The nanobody covered a mostly helical patch on a peptidase C39 domain-containing protein from Pseudomonadota, a surface of alanine, valine and methionine side chains with a lysine on an adjoining loop. All structures and binding effects here were computed and would need confirming by experiment.

Target: MCGALCIKGESVLEPVVQEEATGCGIASVANILGKTYSEMKAVANAMGIHASDKSLWSDTQYVRRMLSSAGVKTSADETPFESWEALPNLALLSIKHHQEEGKDFWHWVVFKRVGGQPFVLDSASYLPSNIRQDFDAMQPKWFIKVENA

Starting nanobody, numbered sequentially along the chain: QVQLVESGGSLVQPGGSLRLSCAASGRTSDIRIIGWFRQAPGKEREFVAAIYASSGKINYADSAKGRFTLSRDNTKNTVYLQMNSLKPDDTAVYYCAAIALELIGGRLELLLYWGQGTQVTVSS

Backbone model:
Amino acid sequence: MCGALCIKGESVLEPVVQEEATGCGIASVANILGKTYSEMKAVANAMGIHASDKSLWSDTQYVRRMLSSAGVKTSADETPFESWEALPNLALLSIKHHQEEGKDFWHWVVFKRVGGQPFVLDSASYLPSNIRQDFDAMQPKWFIKVENA
Amino acid sequence: QVQLVESGGSLVQPGGSLRLSCAASGRTSDIRIIGWFRQAPGKEREFVAAIYASSGKINYADSAKGRFTLSRDNTKNTVYLQMNSLKPDDTAVYYCAAIALELIGGRLELLLYWGQGTQVTVSS
């Protein structure tokens, strides 16, 4: 079946659309783990992680905690973004950086190479497509490398 | 490969108490987190309380804090939800849920298992 993005007639990407206004972190982990938003939300909430928790909106550790619960390792620190070509094959990216009242905020997305081709999985519900390749329109600030277990 | 059976749902008056039980069987060693969710009519299923199997750490939803207590038996195969000071807004089907980490096809997978649900009705 070729529902979202297919190569040689096989589906290779089925992006997650976030179901909560501040749910991009949960959705990005769902994209990495191959879960629906509702499945990942249930796991996150059981771990004490809630999209509505404002303390998480400037935090990078909760996405690492969710991935670790599935045995998926990540780099210990955020790495400054240099170029799309230098990215690892799977990463969490921060885009849409802005400050509100002196605090940093961002939107989580997933960078993934499939067959050598780069894609960004962006869960924002307003997008016409949640699989993006408009790289110049996205100005990531840093990334977290994600390793397969 | 994990089965969950809830019991203890009942009709109670506001201010009353109720204790729910969830018995886990099957490959219970794969369970990482076990707990309770609930679904009121016309609403989405929502988290209530859960316990980490290894550490015993417990997380509660804000709506449960101070009124509900999650515990487990000595064998760690049964979890309980003690519900006190019940309100009409607590009326829901309560589901036991287990989050397991299993090796499937050479990959670790998080799997979410649900029980059949037990009805709690808080009404005068």

Framework F37 and F47 rested on target A42, N45 and A46. In CDR2, A50 met target A46, Y52 met target M47, and N59 lay against target G48 while hydrogen-bonding to the A46 backbone. In CDR3, I99 sat on target V43 and L101 on target A70. L110 touched both, and its backbone hydrogen-bonded to target K35. Each candidate mutated the best nanobody so far, called the template.

Per the model, binding after N59->L + E109->D + L110->D fell far below the template's. The candidate could not be placed reliably on the target. Leucine lacks the amide with which N59 bonded to target A46, and aspartate at 110 would bring a charge against nonpolar target V43 and A70. E109 had only grazed target K35, making it a less likely cause, though the mutations were not separated.

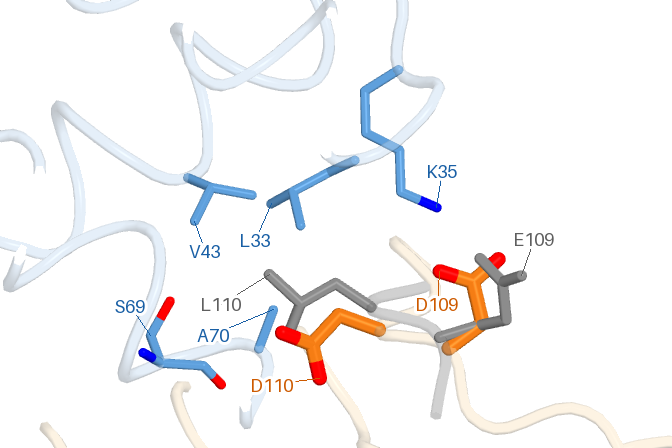
L110->D and E109->D on the template's pose near target K35, V43 and A70, with old side chains gray, new ones orange and target residues blue. Throughout, dashed lines are the polar contacts of just the one model drawn; a bond that most other predictions lack is treated as absent in the text.

The predicted affinity with I99->M trailed that of the template. I99 had rested on target V43, whereas M99 met target V114 and F119 in a different binding pose. Methionine is also nonpolar, but longer and more flexible, so the original site may have depended on isoleucine's compact shape.

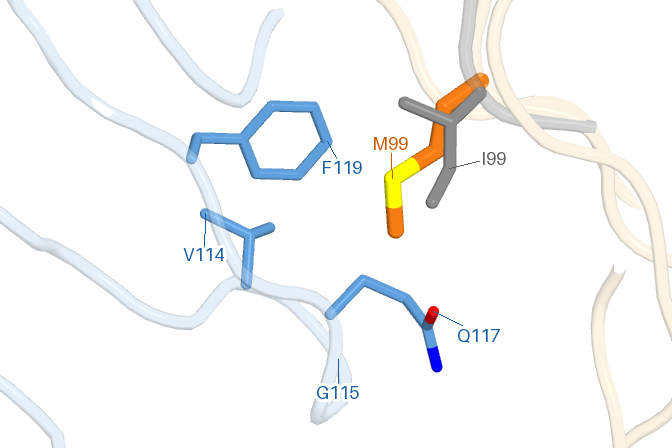
I99->M near target V114 and F119, with the template laid onto the candidate's pose.

For I33->W + N59->W + L110->E, the computed call was far worse. No dependable pose emerged. I33 had just brushed target A46 and M47, and two tryptophans may have crowded that area. W59 also gave up the amide that bonded to target A46, while E110 offered a carboxylate to target V43 and A70. Any of these could have contributed.

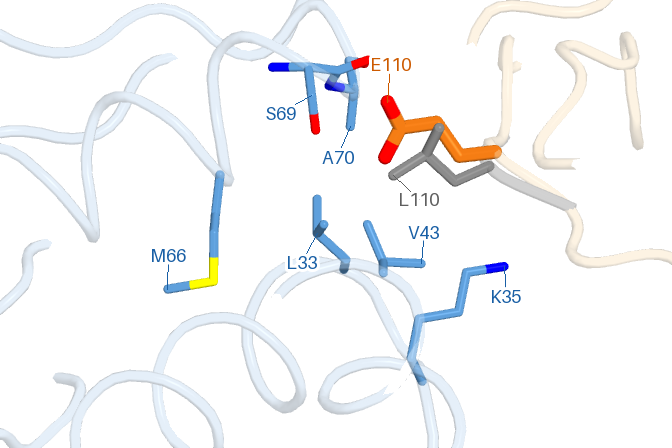
L110->E on the template's pose, near target K35, V43 and A70.

Introducing L110->I + L111->Y + L112->F gave a steep decline in predicted binding. The nanobody's position became uncertain. L110 had spanned target V43 and A70, while L111 had only skimmed target K35, and L112 target E39 and A42. All three side chains stayed largely hydrophobic, which suggested a problem of shape, whether branching nearer the backbone at 110 or aromatic bulk beside it.

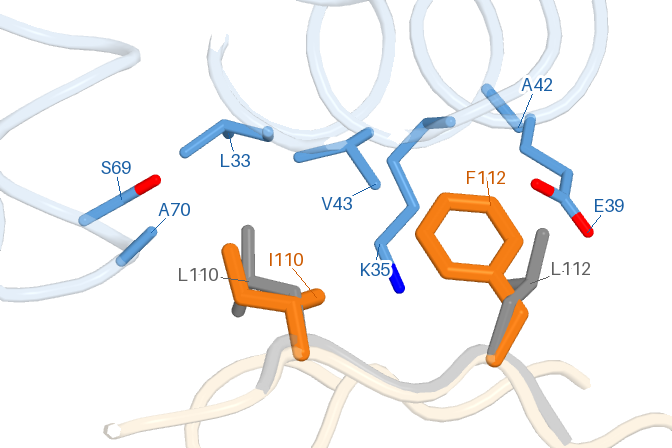
L110->I and L112->F on the template's pose, near target K35, E39, A42, V43 and A70.

Modelled binding after K57->E moved upward, and this candidate became the template. Neither lysine nor glutamate at this CDR2 position kept a lasting contact with the target, so contacts did not explain the gain. Reversing the charge might have affected the loop itself or longer-range electrostatics.

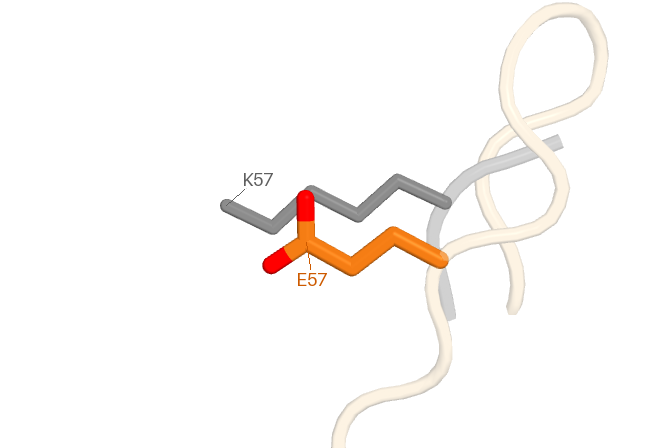
K57->E, with no target residue close enough to draw.

The expected affinity with Y52->F roughly equalled that of the template, which was retained. Both rings lay against target M47. Methionine packs well on aromatic faces, and the tyrosine hydroxyl apparently added little.

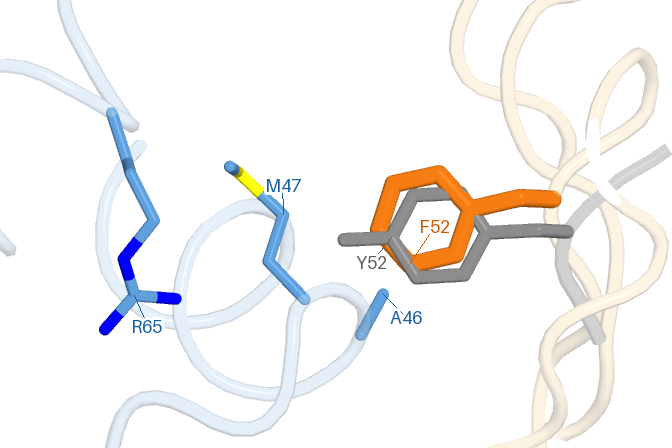
Y52->F beside target A46, M47 and R65.

I33->T drew a prediction of far worse binding. In the current template, this CDR1 isoleucine rested on target A46, but with threonine no reliable pose was found. The smaller, polar side chain probably covered the alanine less well, and may also have given neighboring binder loops less support.

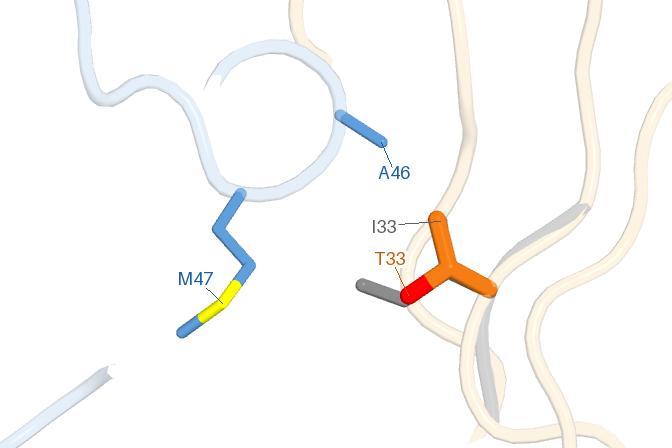
I33->T on the template's pose, beside target A46 and M47.

Putting in A50->P + L101->E + L108->F brought a large drop in computed binding. Previously A50 had met target A46, L101 had met target A70, and L108 had grazed target A70 and G71. The nanobody now sat differently: P50 touched target Q117, E101 hydrogen-bonded to target S129, and F108 skimmed target P15, P128 and I131. Proline may have distorted the strand entering CDR2, or glutamate may have been unwelcome against target A70.

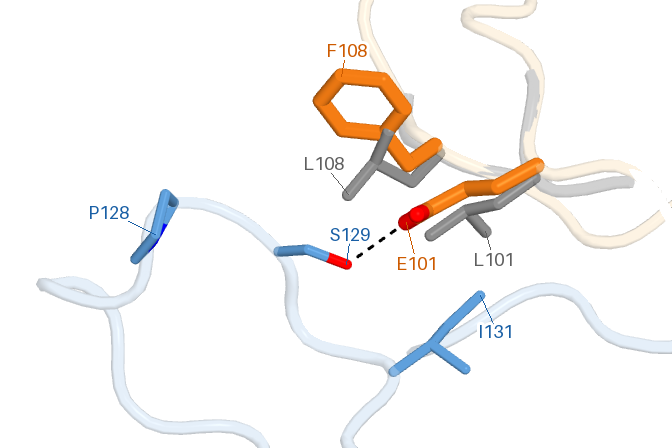
L101->E and L108->F near target P128, S129 and I131, with the template laid onto the candidate's pose.

Per the model, L111->V moved binding neither clearly up nor down, and the template stayed. Neither side chain held a steady contact with the target, which probably explained the tolerance. Neighboring binder L112 gained packing against target E39 and V43, without an evident net benefit.

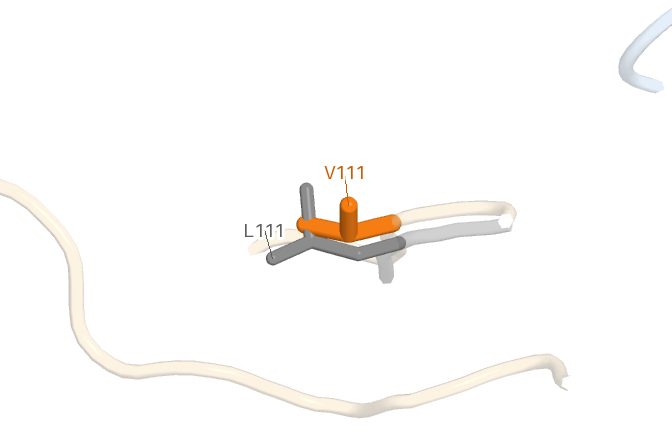
L111->V, with no target residue near enough to show.

The affinity predicted for I99->L fell far short of the template's. Isoleucine had packed against target V43, while its isomer left the nanobody without a trustworthy placement. Together with the methionine result, this suggested that hydrophobicity alone was insufficient at 99 and that isoleucine's particular shape mattered.

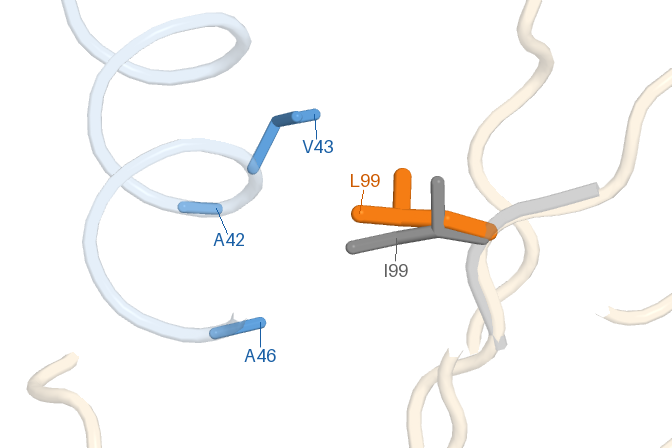
I99->L on the template's pose, near target A42, V43 and A46.

On Y52->R + I99->V + L112->K, the model's verdict was far worse. No convincing complex formed. Arginine removed the ring that met target M47, valine shortened the side chain on target V43, and lysine added charge where L112 had lightly touched target E39 and A42. Lost nonpolar packing was a plausible cause, but could not be pinned on one mutation.

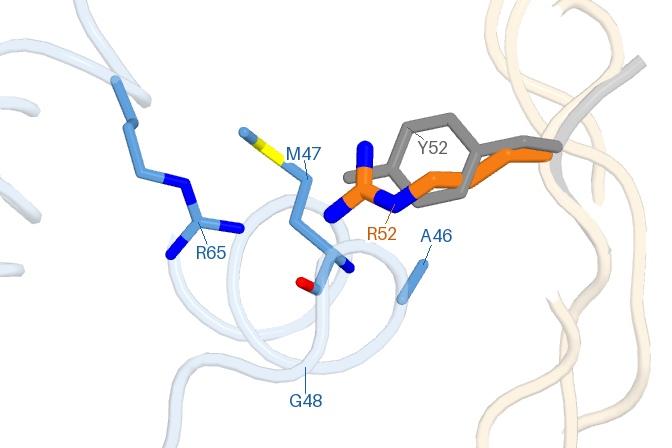
Y52->R on the template's pose, near target A46, M47, G48 and R65.

Introducing N59->D + L101->F + L110->M produced a sharp decline in expected binding. The pose could not be established. In the template, N59 bonded to the target A46 backbone, L101 met target A70, and L110 lay on target S69 and A70. Aspartate cannot donate a hydrogen bond to a backbone carbonyl as asparagine can, and the replacement hydrophobes may have fitted poorly around the small alanine.

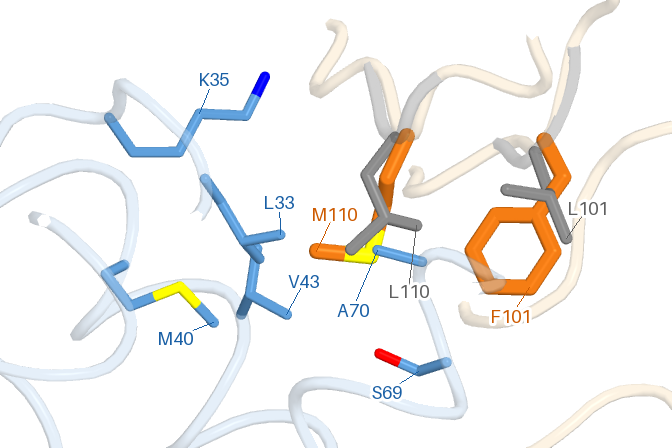
L110->M and L101->F on the template's pose, near target K35, V43, S69 and A70.

Computed binding after S55->T + E102->P + L108->P rose above the template's, and all three were carried forward alongside K57->E. Positions 55 and 102 had no persistent target contact before or after. L108 had brushed target A70 and G71, and P108 brushed only A70. Proline restricts backbone motion, so the pair may have steadied CDR3 in its binding shape, but the contacts offered no explanation and no mutation was tested alone.

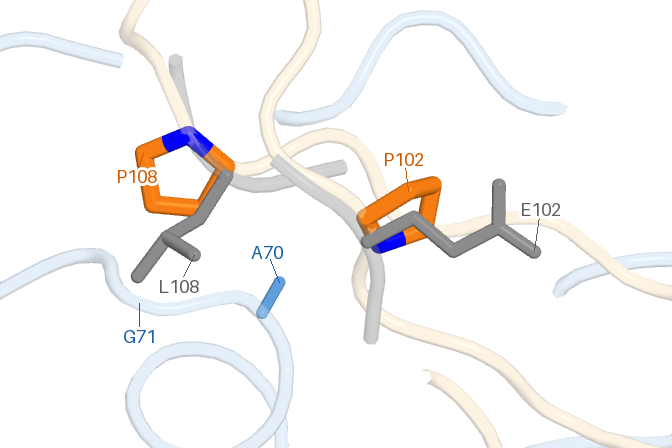
L108->P and E102->P, shown with target A70 and G71.

The modelled affinity with S54->D + R107->Q + L111->V about matched the template's, and these mutations were not kept. Positions 54 and 107 made no steady target contact in either form, and valine at 111 lost only a faint touch on target K35. These side chains seemed peripheral to the interface.

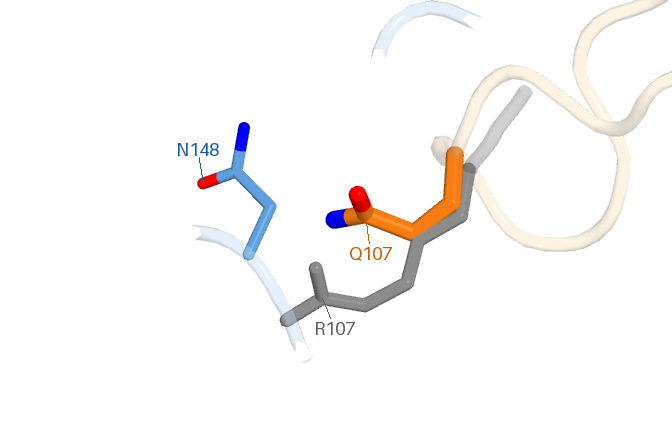
R107->Q, shown with target N148.

For I99->T + R107->E + L110->P, the predicted call was far worse. The candidate had no reliable placement. Threonine would put a hydroxyl where I99 met target V43. Proline at 110 removed the leucine that covered target V43 and A70, and could have disrupted the backbone hydrogen bond to target K35. R107 had no steady contact to lose, although an effect of its charge reversal could not be excluded.

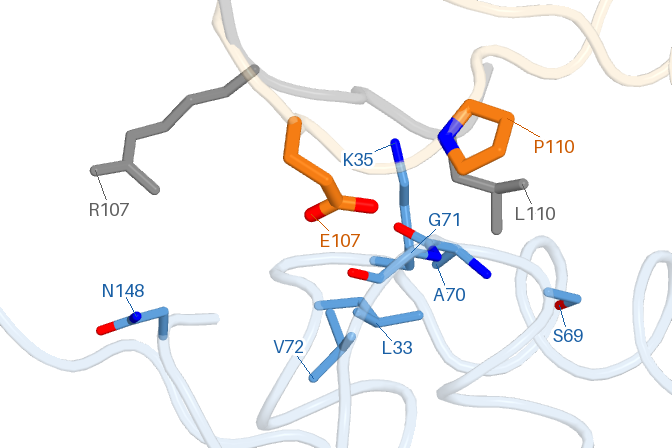
R107->E and L110->P on the template's pose, shown with target K35, S69, A70 and N148.

The best design carried S55->T + K57->E + E102->P + L108->P and was predicted to bind far better than the starting nanobody.

Final sequence: QVQLVESGGSLVQPGGSLRLSCAASGRTSDIRIIGWFRQAPGKEREFVAAIYASTGEINYADSAKGRFTLSRDNTKNTVYLQMNSLKPDDTAVYYCAAIALPLIGGRPELLLYWGQGTQVTVSS

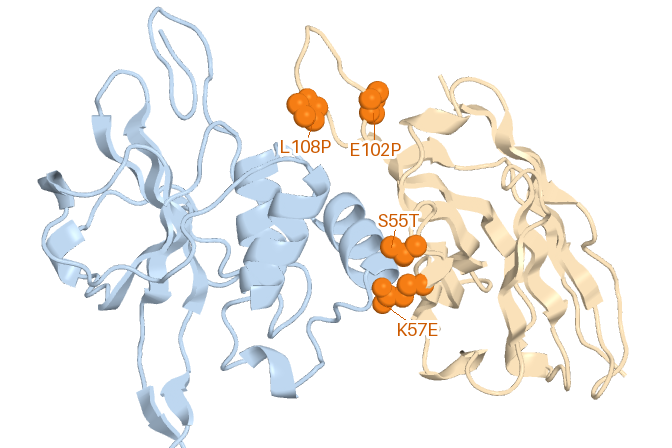
The whole final complex, with the target pale blue, the binder pale orange and side chains that differ from the start as orange spheres.

Its interface was modelled with confidence and kept the main starting contacts. Binder E109 formed a salt bridge with target K35, while framework E44 lay near target E19, a possible repulsion that went untested.

Overall, the predictions favored a closely fitted, nonpolar cover for this target's helical patch. That meant framework F37 and F47 over target A42, N45 and A46, binder I33 and a small A50 on target A46, and an aromatic ring at 52, either tyrosine or phenylalanine, on target M47. In CDR3 they favored isoleucine at 99 on target V43 and leucines at 101 and 110 around target A70. The N59 amide and the L110 backbone supplied hydrogen bonds to target A46 and K35, respectively.

The clearest things to avoid were threonine at 33 and even conservative swaps at 99. Charge, added bulk or proline at the main contact positions also fared badly, though only combinations were tried. The predicted gains came from outside that core, through a charge reversal in CDR2 and a set of mutations that included two CDR3 prolines.